Student: A phenylalanine followed directly by a glutamate stands out in this site, a greasy ring beside a negative charge. The target is a HEAT repeat protein from Eikenella.

Its sequence is: MNNNELIEQIKNPQTPLRDKIPMILDLAEQRNREIYPLILAALNSAEYAKVRGTLIYALANYPAKPLFEKAIGWLIDGNFEMAHEAAGILDKIEKIEGVRAEKAYAALTAALNNPANETWRVELLGEVLGMFE

The starting minibinder is: MTVNFLSEEVRLRIIKERRRKYQEWLIAKLDKAFANGKVTQEEYELVLKSIRNDGSYLKKKMVDVLSDDDDQ

Here is the predicted structure of the unmutated complex.
């Protein structure tokens, strides 16, 4: 099945999710340009709610810096797998523009103060925040 | 205008420990799936080796096993 056929299967609402995920991962491993925006849209859809960590894993095949703000958001609001996959993307970013870093620092500081955070999230947010020195 | 993170040595140590914890979590998920009969012994050994070998794993082969459902 060629890439155009894979894209058509992924866009088809009748295609079962369990069939779509391997197709998405194959395209992402190739850094396919058409699947990238579809992965981003899927992260906000109910259809993919149980596999969002896998979708972020797929995005790790692409350049990390454009994903910086999204990865910060997934650390703050994502489940355990989403947050850890997002941390893996952030690991690849050694330098970031100061304005982007300042906004991220403020968001992480605010999120760390949320009393609803589970222990694993407090540890993860603190580790990432501590890297902004 | 850029902001540098922590010293490379401290940063790498923090990343390594976090990745070790995440790999342990993935292995625990795989063990649970194996105990529940969701994977064969051959599949278990293949995925386990992939998780341990370089911190990557074959998510595309094991979507139902490694999805983030009830552990949230």
């Amino acid at each position: 099945m060629n890439n155009n056929e894979l894209i058509e299967q992924i866009k088809n609402p009748q295609t079962p999710l369990r069939d779509k995920i391997p197709m998405i991962l194959d395209l992402a491993e190739q850094r396919n340009r058409e699947i990238y925006p579809l992965i981003l849209a899927a992260l906000n859809s109910a259809e993919y709610a149980k596999v969002r960590g896998t979708l972020i894993y797929a995005l790790a095949n692409y350049p990390a810096k454009p994903l910086f703000e999204k990865a910060i958001g997934w650390l703050i609001d994502g489940n355990f797998e989403m947050a850890h996959e997002a941390a893996g993307i952030l690991d690849k970013i050694e330098k970031i523009e100061g304005v982007r870093a300042e906004k991220a620092y403020a968001a992480l500081t605010a999120a760390l103060n949320n009393p609803a955070n589970e222990t694993w999230r407090v540890e993860l947010l603190g580790e990432v925040l501590g890297m902004f020195e | 205008m850029t902001v540098n993170f922590l010293s490379e040595e401290v940063r790498l140590r923090i990343i390594k420990e976090r990745r070790r914890k995440y790999q342990e979590w993935l292995i625990a998920k795989l063990d649970k799936a194996f105990a529940n009969g969701k994977v064969t012994q051959e599949e278990y050994e293949l995925v386990l080796k992939s998780i341990r070998n370089d911190g990557s794993y074959l998510k595309k082969k094991m979507v139902d096993v490694l999805s983030d459902d009830d552990d949230q």

How do they meet?

Tutor: Every structure and effect here comes from prediction, with nothing measured in a lab. That pair is target F80 and E81, and Y22 and W25 of the binder's first helix lie against it. The binder's opening loop runs along the target's C-terminal region, while its third helix reaches target I21, T54 and Y57.

Student: What happens with R11K and K21E in the first helix, plus D64L in the third?

Tutor: The mutant is expected to hurt. In the start, binder R11 hydrogen-bonds to the backbone of target D91, binder K21 grazes target E123, and binder D64 forms a salt bridge with target R18. The mutant cannot be placed reliably, so its contacts are unknown.

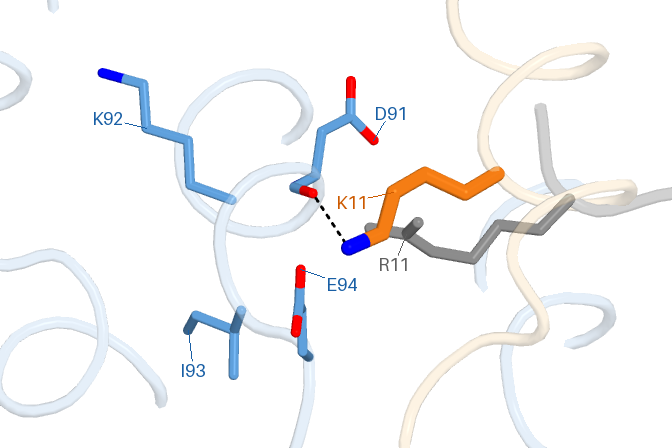
R11K is shown near target D91 and E94, with the old side chain gray, the new one orange and target residues blue. These views use one predicted model apiece and draw its polar contacts as dashes; the discussion ignores those that don't recur across predictions.

Student: And Y57E, in the binder's third helix?

Tutor: The modelled interface improves greatly, making this the running best. The tyrosine only brushes target Y57, E81 and E85, and the glutamate has no stable partner. The benefit may come from neighbours settling differently: binder S56 now meets target Y57 and binder V63 meets target L17, while binder K60 leaves target L25, D26 and E29.

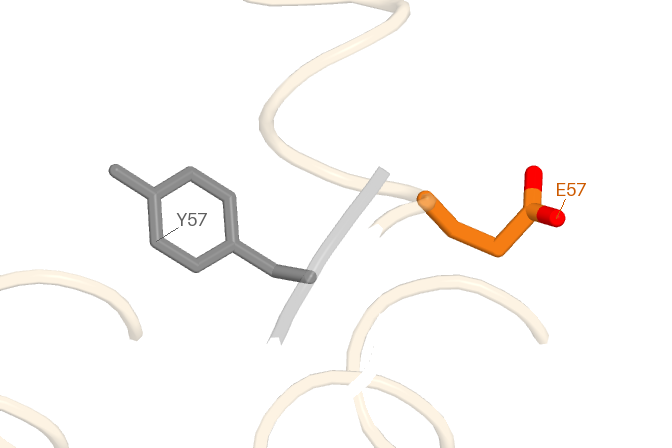
Y57E is shown with the old binder laid onto the new pose and no target residue near enough to draw.

Student: What about K60H, a turn further along?

Tutor: It is expected to hurt badly. The lysine skims target I21, P22 and L25, whereas the histidine holds nothing steadily. Binder R18, S56 and K59 also lose their respective packing on target H84, Y57 and T54, which may outweigh the contacts gained elsewhere.

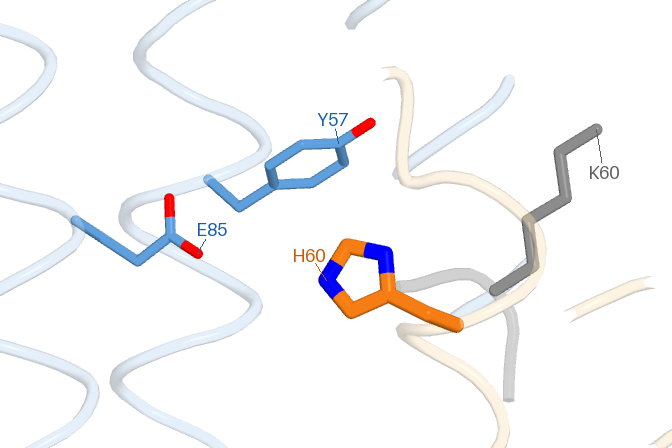
K60H appears near target Y57 and E85, with the old binder overlaid on the new pose.

Student: Suppose T2D in the opening loop comes with I15Q and W25F in the first helix?

Tutor: The modelled interface deteriorates sharply. Binder D2 reaches target K95, but position 15 loses target M131, the smaller ring at 25 keeps target F80 without E81, and the binder shifts. Reduced nonpolar coverage is a plausible cause, though no mutation is isolated.

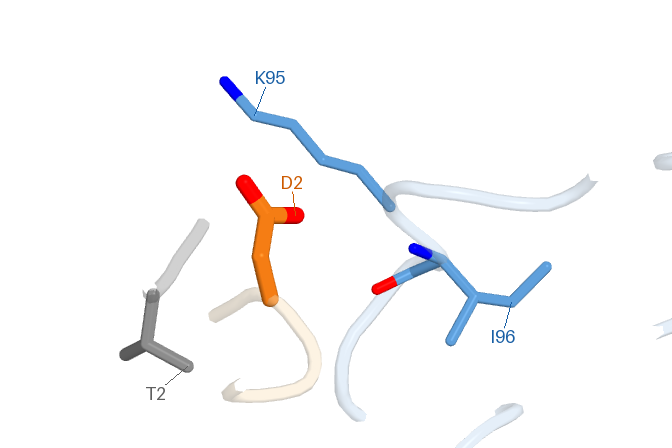
T2D appears beside target K95 and I96, with the old binder overlaid on the new pose.

Student: How about T2R and F5G in that loop, with K59F in the third helix?

Tutor: Together they are expected to help, and all are carried forward. Binder R2 rests on target E133, and G5 replaces a ring that has no steady contact in the running best. F59 gives up the lysine's packing on target T54 and Y57 and its salt bridges to target E81 and E85. Binder K60 takes over those partners, which probably cushions the loss.

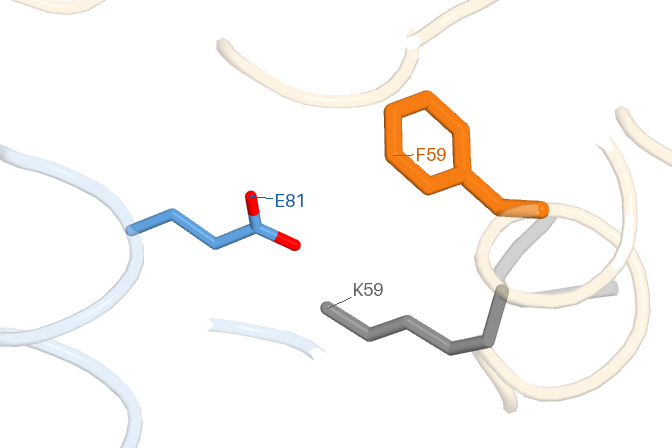
K59F appears near target E81, with the old binder overlaid on the new pose.

Student: What if K60H returns, alongside V3L and D64A?

Tutor: This time the modelled interface improves, giving a new running best. Where valine touches target E94, binder L3 reaches the hydrophobic target residues F68, I93, I96 and F132 and pairs its backbone with E94. Binder H60 trades salt bridges for hydrogen bonds to target T54 and E85. Binder A64 loses the salt bridge to target R18 but fits against it and L17. Histidine may suit position 60 now that it faces different partners, or the other mutations may compensate for it.

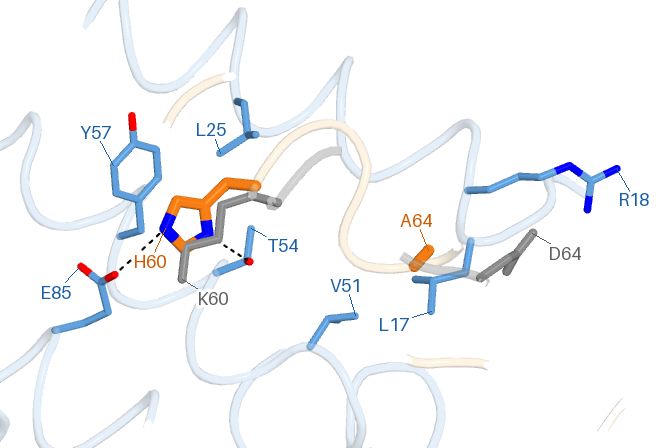
K60H and D64A are shown among target L17, R18, T54, Y57 and E85.

Student: What do I15V, R18L and Y22L do to the binder's first helix?

Tutor: They are expected to hurt severely. Binder V15 loses hold of target D91 and M131. Leucine at 18 cannot keep the salt bridge to target D91, and leucine at 22 retains only target E81, losing F80, H84 and the hydrogen bond to E85. The binder moves, suggesting that these side chains together help position the helix.

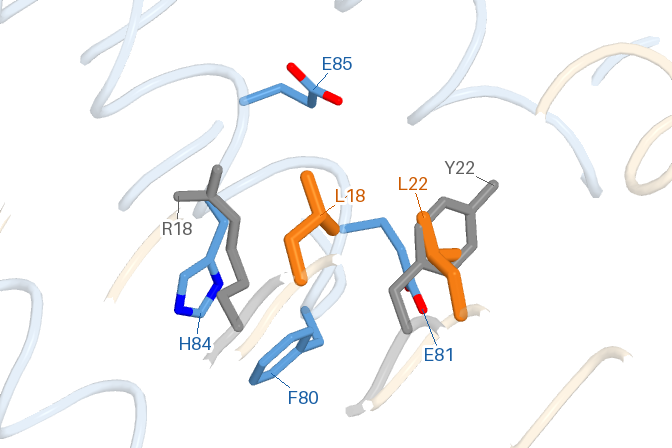
R18L and Y22L appear by target F80, E81, H84 and E85, with the old binder overlaid on the new pose.

Student: And R2H alone?

Tutor: The modelled interface is essentially unchanged, so binder R2 stays. Either side chain only grazes the target around E94 and M131, so there seems little to lose.

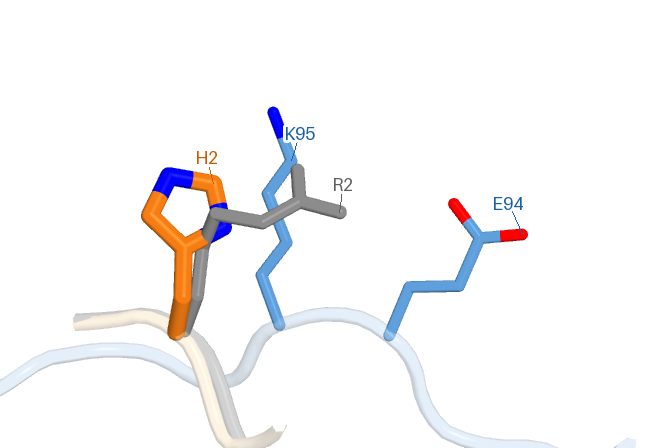
R2H is shown near target E94 and K95.

Student: What about R2F with Y22W and K29R in the first helix?

Tutor: A large deterioration is predicted. Binder F2 leans on target K95, and R29 preserves the salt bridge to target E81. Binder W22 covers the same residues as tyrosine but lacks its hydrogen bond to target E85. That hydroxyl may matter, though binder I14 also slips off target M131 and the mutations cannot be separated.

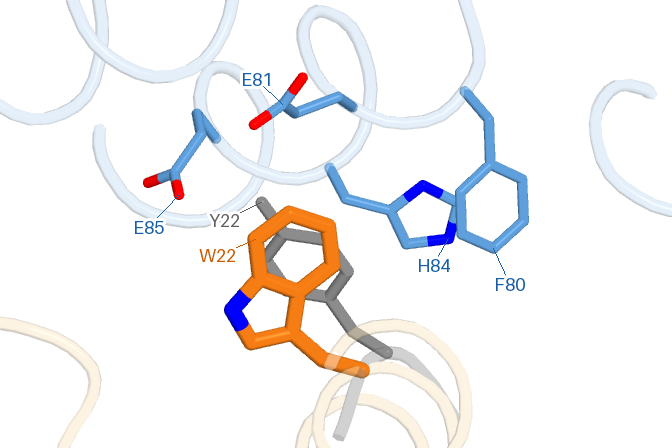
Y22W is shown against target F80, E81, H84 and E85.

Student: And R2H combined with L6K and R11P?

Tutor: That combination is expected to hurt greatly. Binder H2 has no lasting contact, K6 loses the leucine's packing on target G130, and P11 only brushes target M131, where arginine packs. The pose changes, and binder I14 leaves target E127 and M131. Proline lacks a backbone NH and may disturb the first helix.

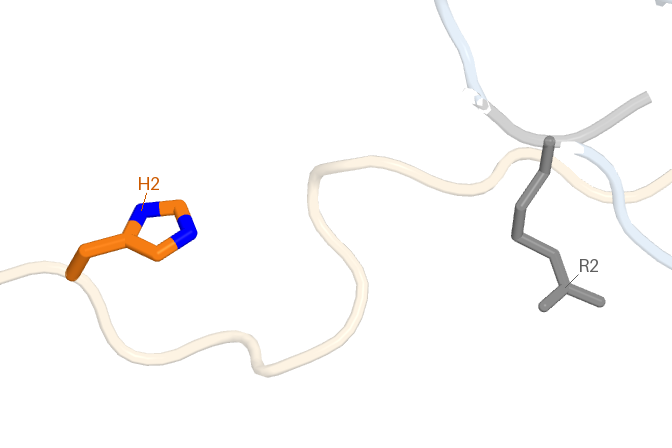
R2H is shown with the old binder overlaid on the new pose and no target residue within drawing range.

Student: How does A64N fare in the third helix?

Tutor: The modelled interface deteriorates. Asparagine touches target L17 and R18 just as alanine does, while binder K61 gains a salt bridge to target D26 and binder K29 loses one to target E81. These contacts don't clearly explain it; perhaps a larger, polar group sits poorly beside the target's leucine.

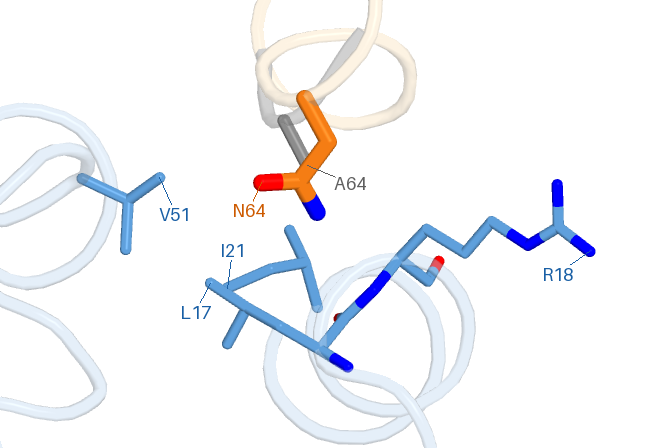
A64N is shown among target L17, R18, I21 and V51.

Student: What of M1L at the tip, with S56E and H60L in the third helix?

Tutor: They are expected to hurt a great deal. In the running best, binder M1 pairs backbones with target I96, S56 skims target Y57, and H60 hydrogen-bonds to target T54 and E85. A leucine side chain cannot make those bonds, but without a dependable pose for the mutant, that explanation is tentative.

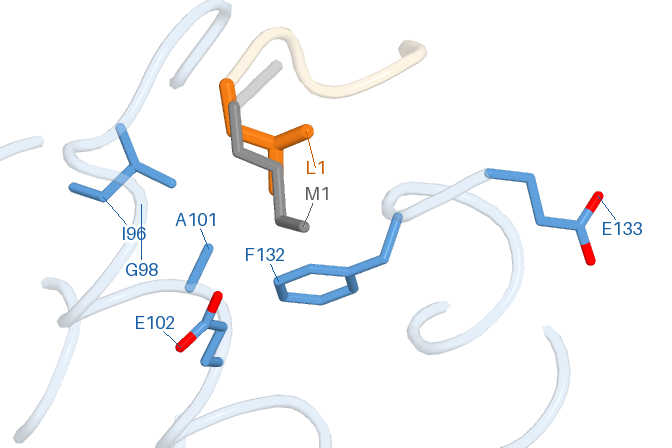
M1L is shown near target I96, A101 and F132.

Student: Near the binder's tail, what about L66I, S67L and D70K?

Tutor: No real change is expected, and the running best stands. Position 66 has no steady partner either way. Binder L67 gains a backbone hydrogen bond to target K50, while K70 loses the aspartate's salt bridge to that lysine, so the effects may cancel.

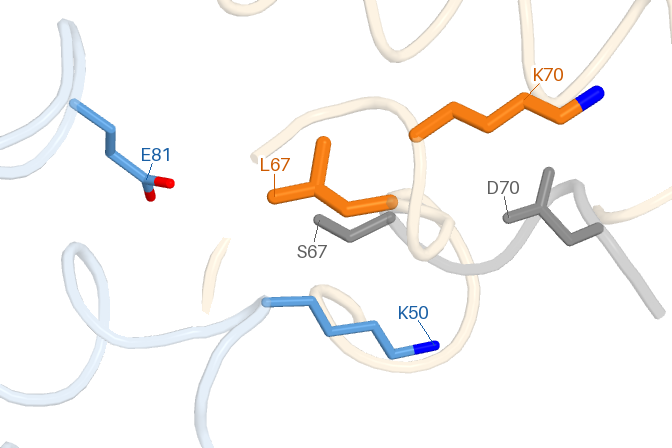
S67L and D70K are shown with target K50 and E81.

Student: And S67K by itself?

Tutor: The modelled interface stays about level, so the mutation is not kept. Serine only grazes target K50, whereas lysine hydrogen-bonds with it and forms a salt bridge to target E81. However, binder K29 loses its own bridge to E81, so one lysine may simply replace another.

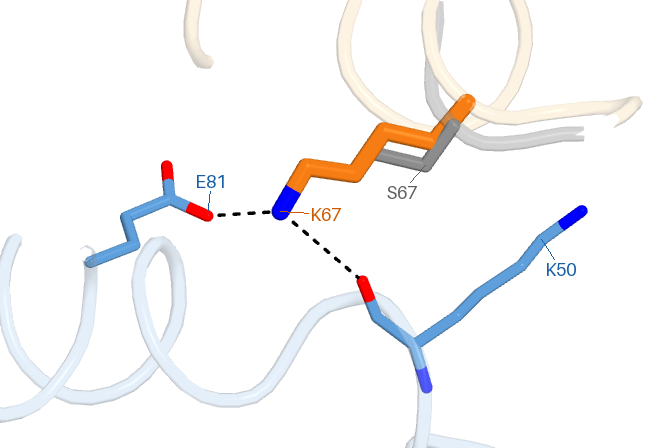
S67K is shown beside target K50 and E81.

Student: Back at the other end, what do R2K, L6F and R11A do?

Tutor: They are expected to make little difference and are left behind. Binder K2 pairs backbones with target E94, and F6 adds target M131 to its contact with G130, while A11 mostly lets go of M131. Binder M1 gains contacts too, so added contacts alone don't guarantee improvement.

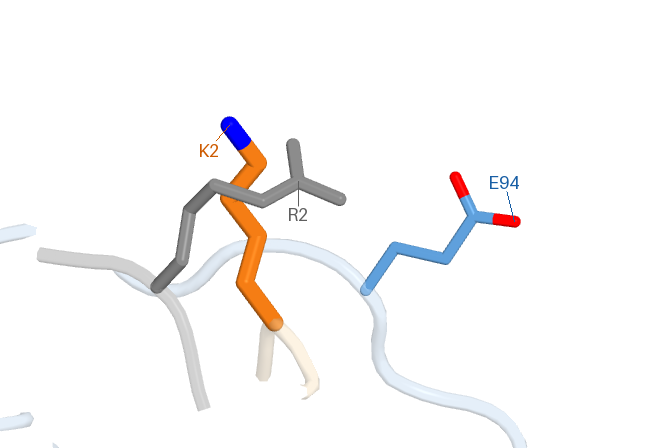
R2K appears by target E94, with the old binder overlaid on the new pose.

Student: What if S67K comes with V63S in the third helix and Q72I at the C-terminus?

Tutor: The modelled interface improves, and this becomes the running best. Binder S63 gives up valine's packing on target I21 and V51 but hydrogen-bonds to target T54. Binder K67 bridges to target E81, and I72 lies on target A49 and K50, where glutamine has no stable contact. Binder A64 and D71 add backbone hydrogen bonds to target K50 and N79, respectively. Since S67K alone is neutral, the gain seems to need at least one of its companions.

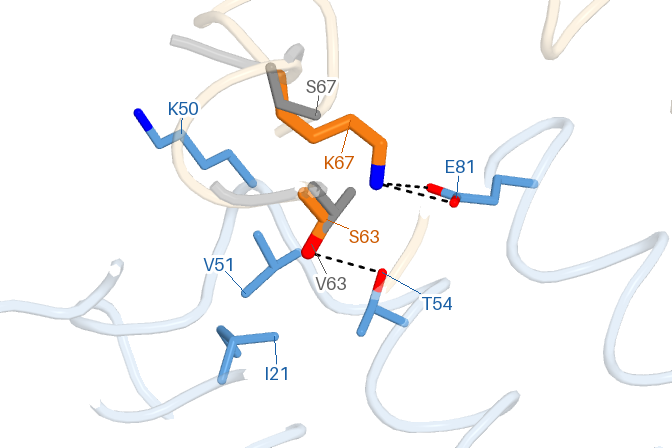
V63S and S67K are shown among target K50, V51, T54 and E81.

Student: How about H60Y, K61V and S63R, all in the third helix?

Tutor: The modelled interface deteriorates markedly. Binder Y60 keeps a hydrogen bond to target E85 but not T54, V61 loosens from target L25, and R63 leaves target T54 for a salt bridge with E81. Binder A64 and K67 also lose contacts with target K50. Bulkier residues at 60 and 63 may spoil a close fit.

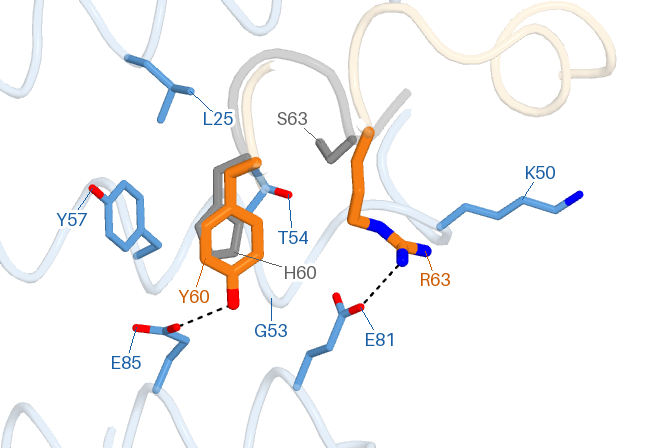
H60Y and S63R are shown among target T54, Y57, E81 and E85.

Student: Which design comes out best overall?

Tutor: The one carrying T2R, V3L, F5G, Y57E, K59F, K60H, V63S, D64A, S67K and Q72I. Its interface is predicted with confidence and is far better than the start's, though real binding is unknown.

Its sequence is: MRLNGLSEEVRLRIIKERRRKYQEWLIAKLDKAFANGKVTQEEYELVLKSIRNDGSELFHKMSAVLKDDDDI

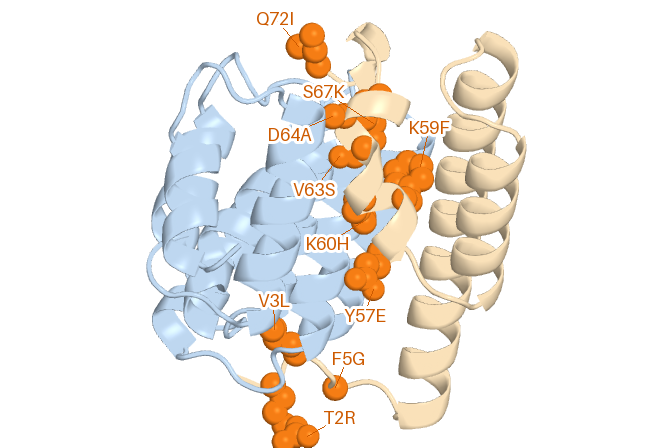
The whole final complex shows the target in pale blue and the binder in pale orange, with side chains that differ from the start as orange spheres.

Student: So what does this target want from a binder?

Tutor: The predictions favor a first helix with arginine at 18 for target D91, tyrosine at 22 and tryptophan at 25 over target F80 and E81, and isoleucines at 14 and 15. The tyrosine also hydrogen-bonds to target E85. In the opening loop, they favor backbone pairing and leucine at 3 against target I93, I96 and F132.

Further along, they favor compact hydrogen-bonding residues at 60 and 63 facing target T54, alanine at 64, and a tail with lysine at 67 and isoleucine at 72 around target K50. Most of these preferences come from grouped mutations, and histidine at 60 depends on its setting.

The predictions disfavor the original tyrosine at binder 57 and asparagine at 64, along with combinations that put proline at 11, shrink the first helix's contact residues, or remove the hydrogen bonds to target T54 and E85.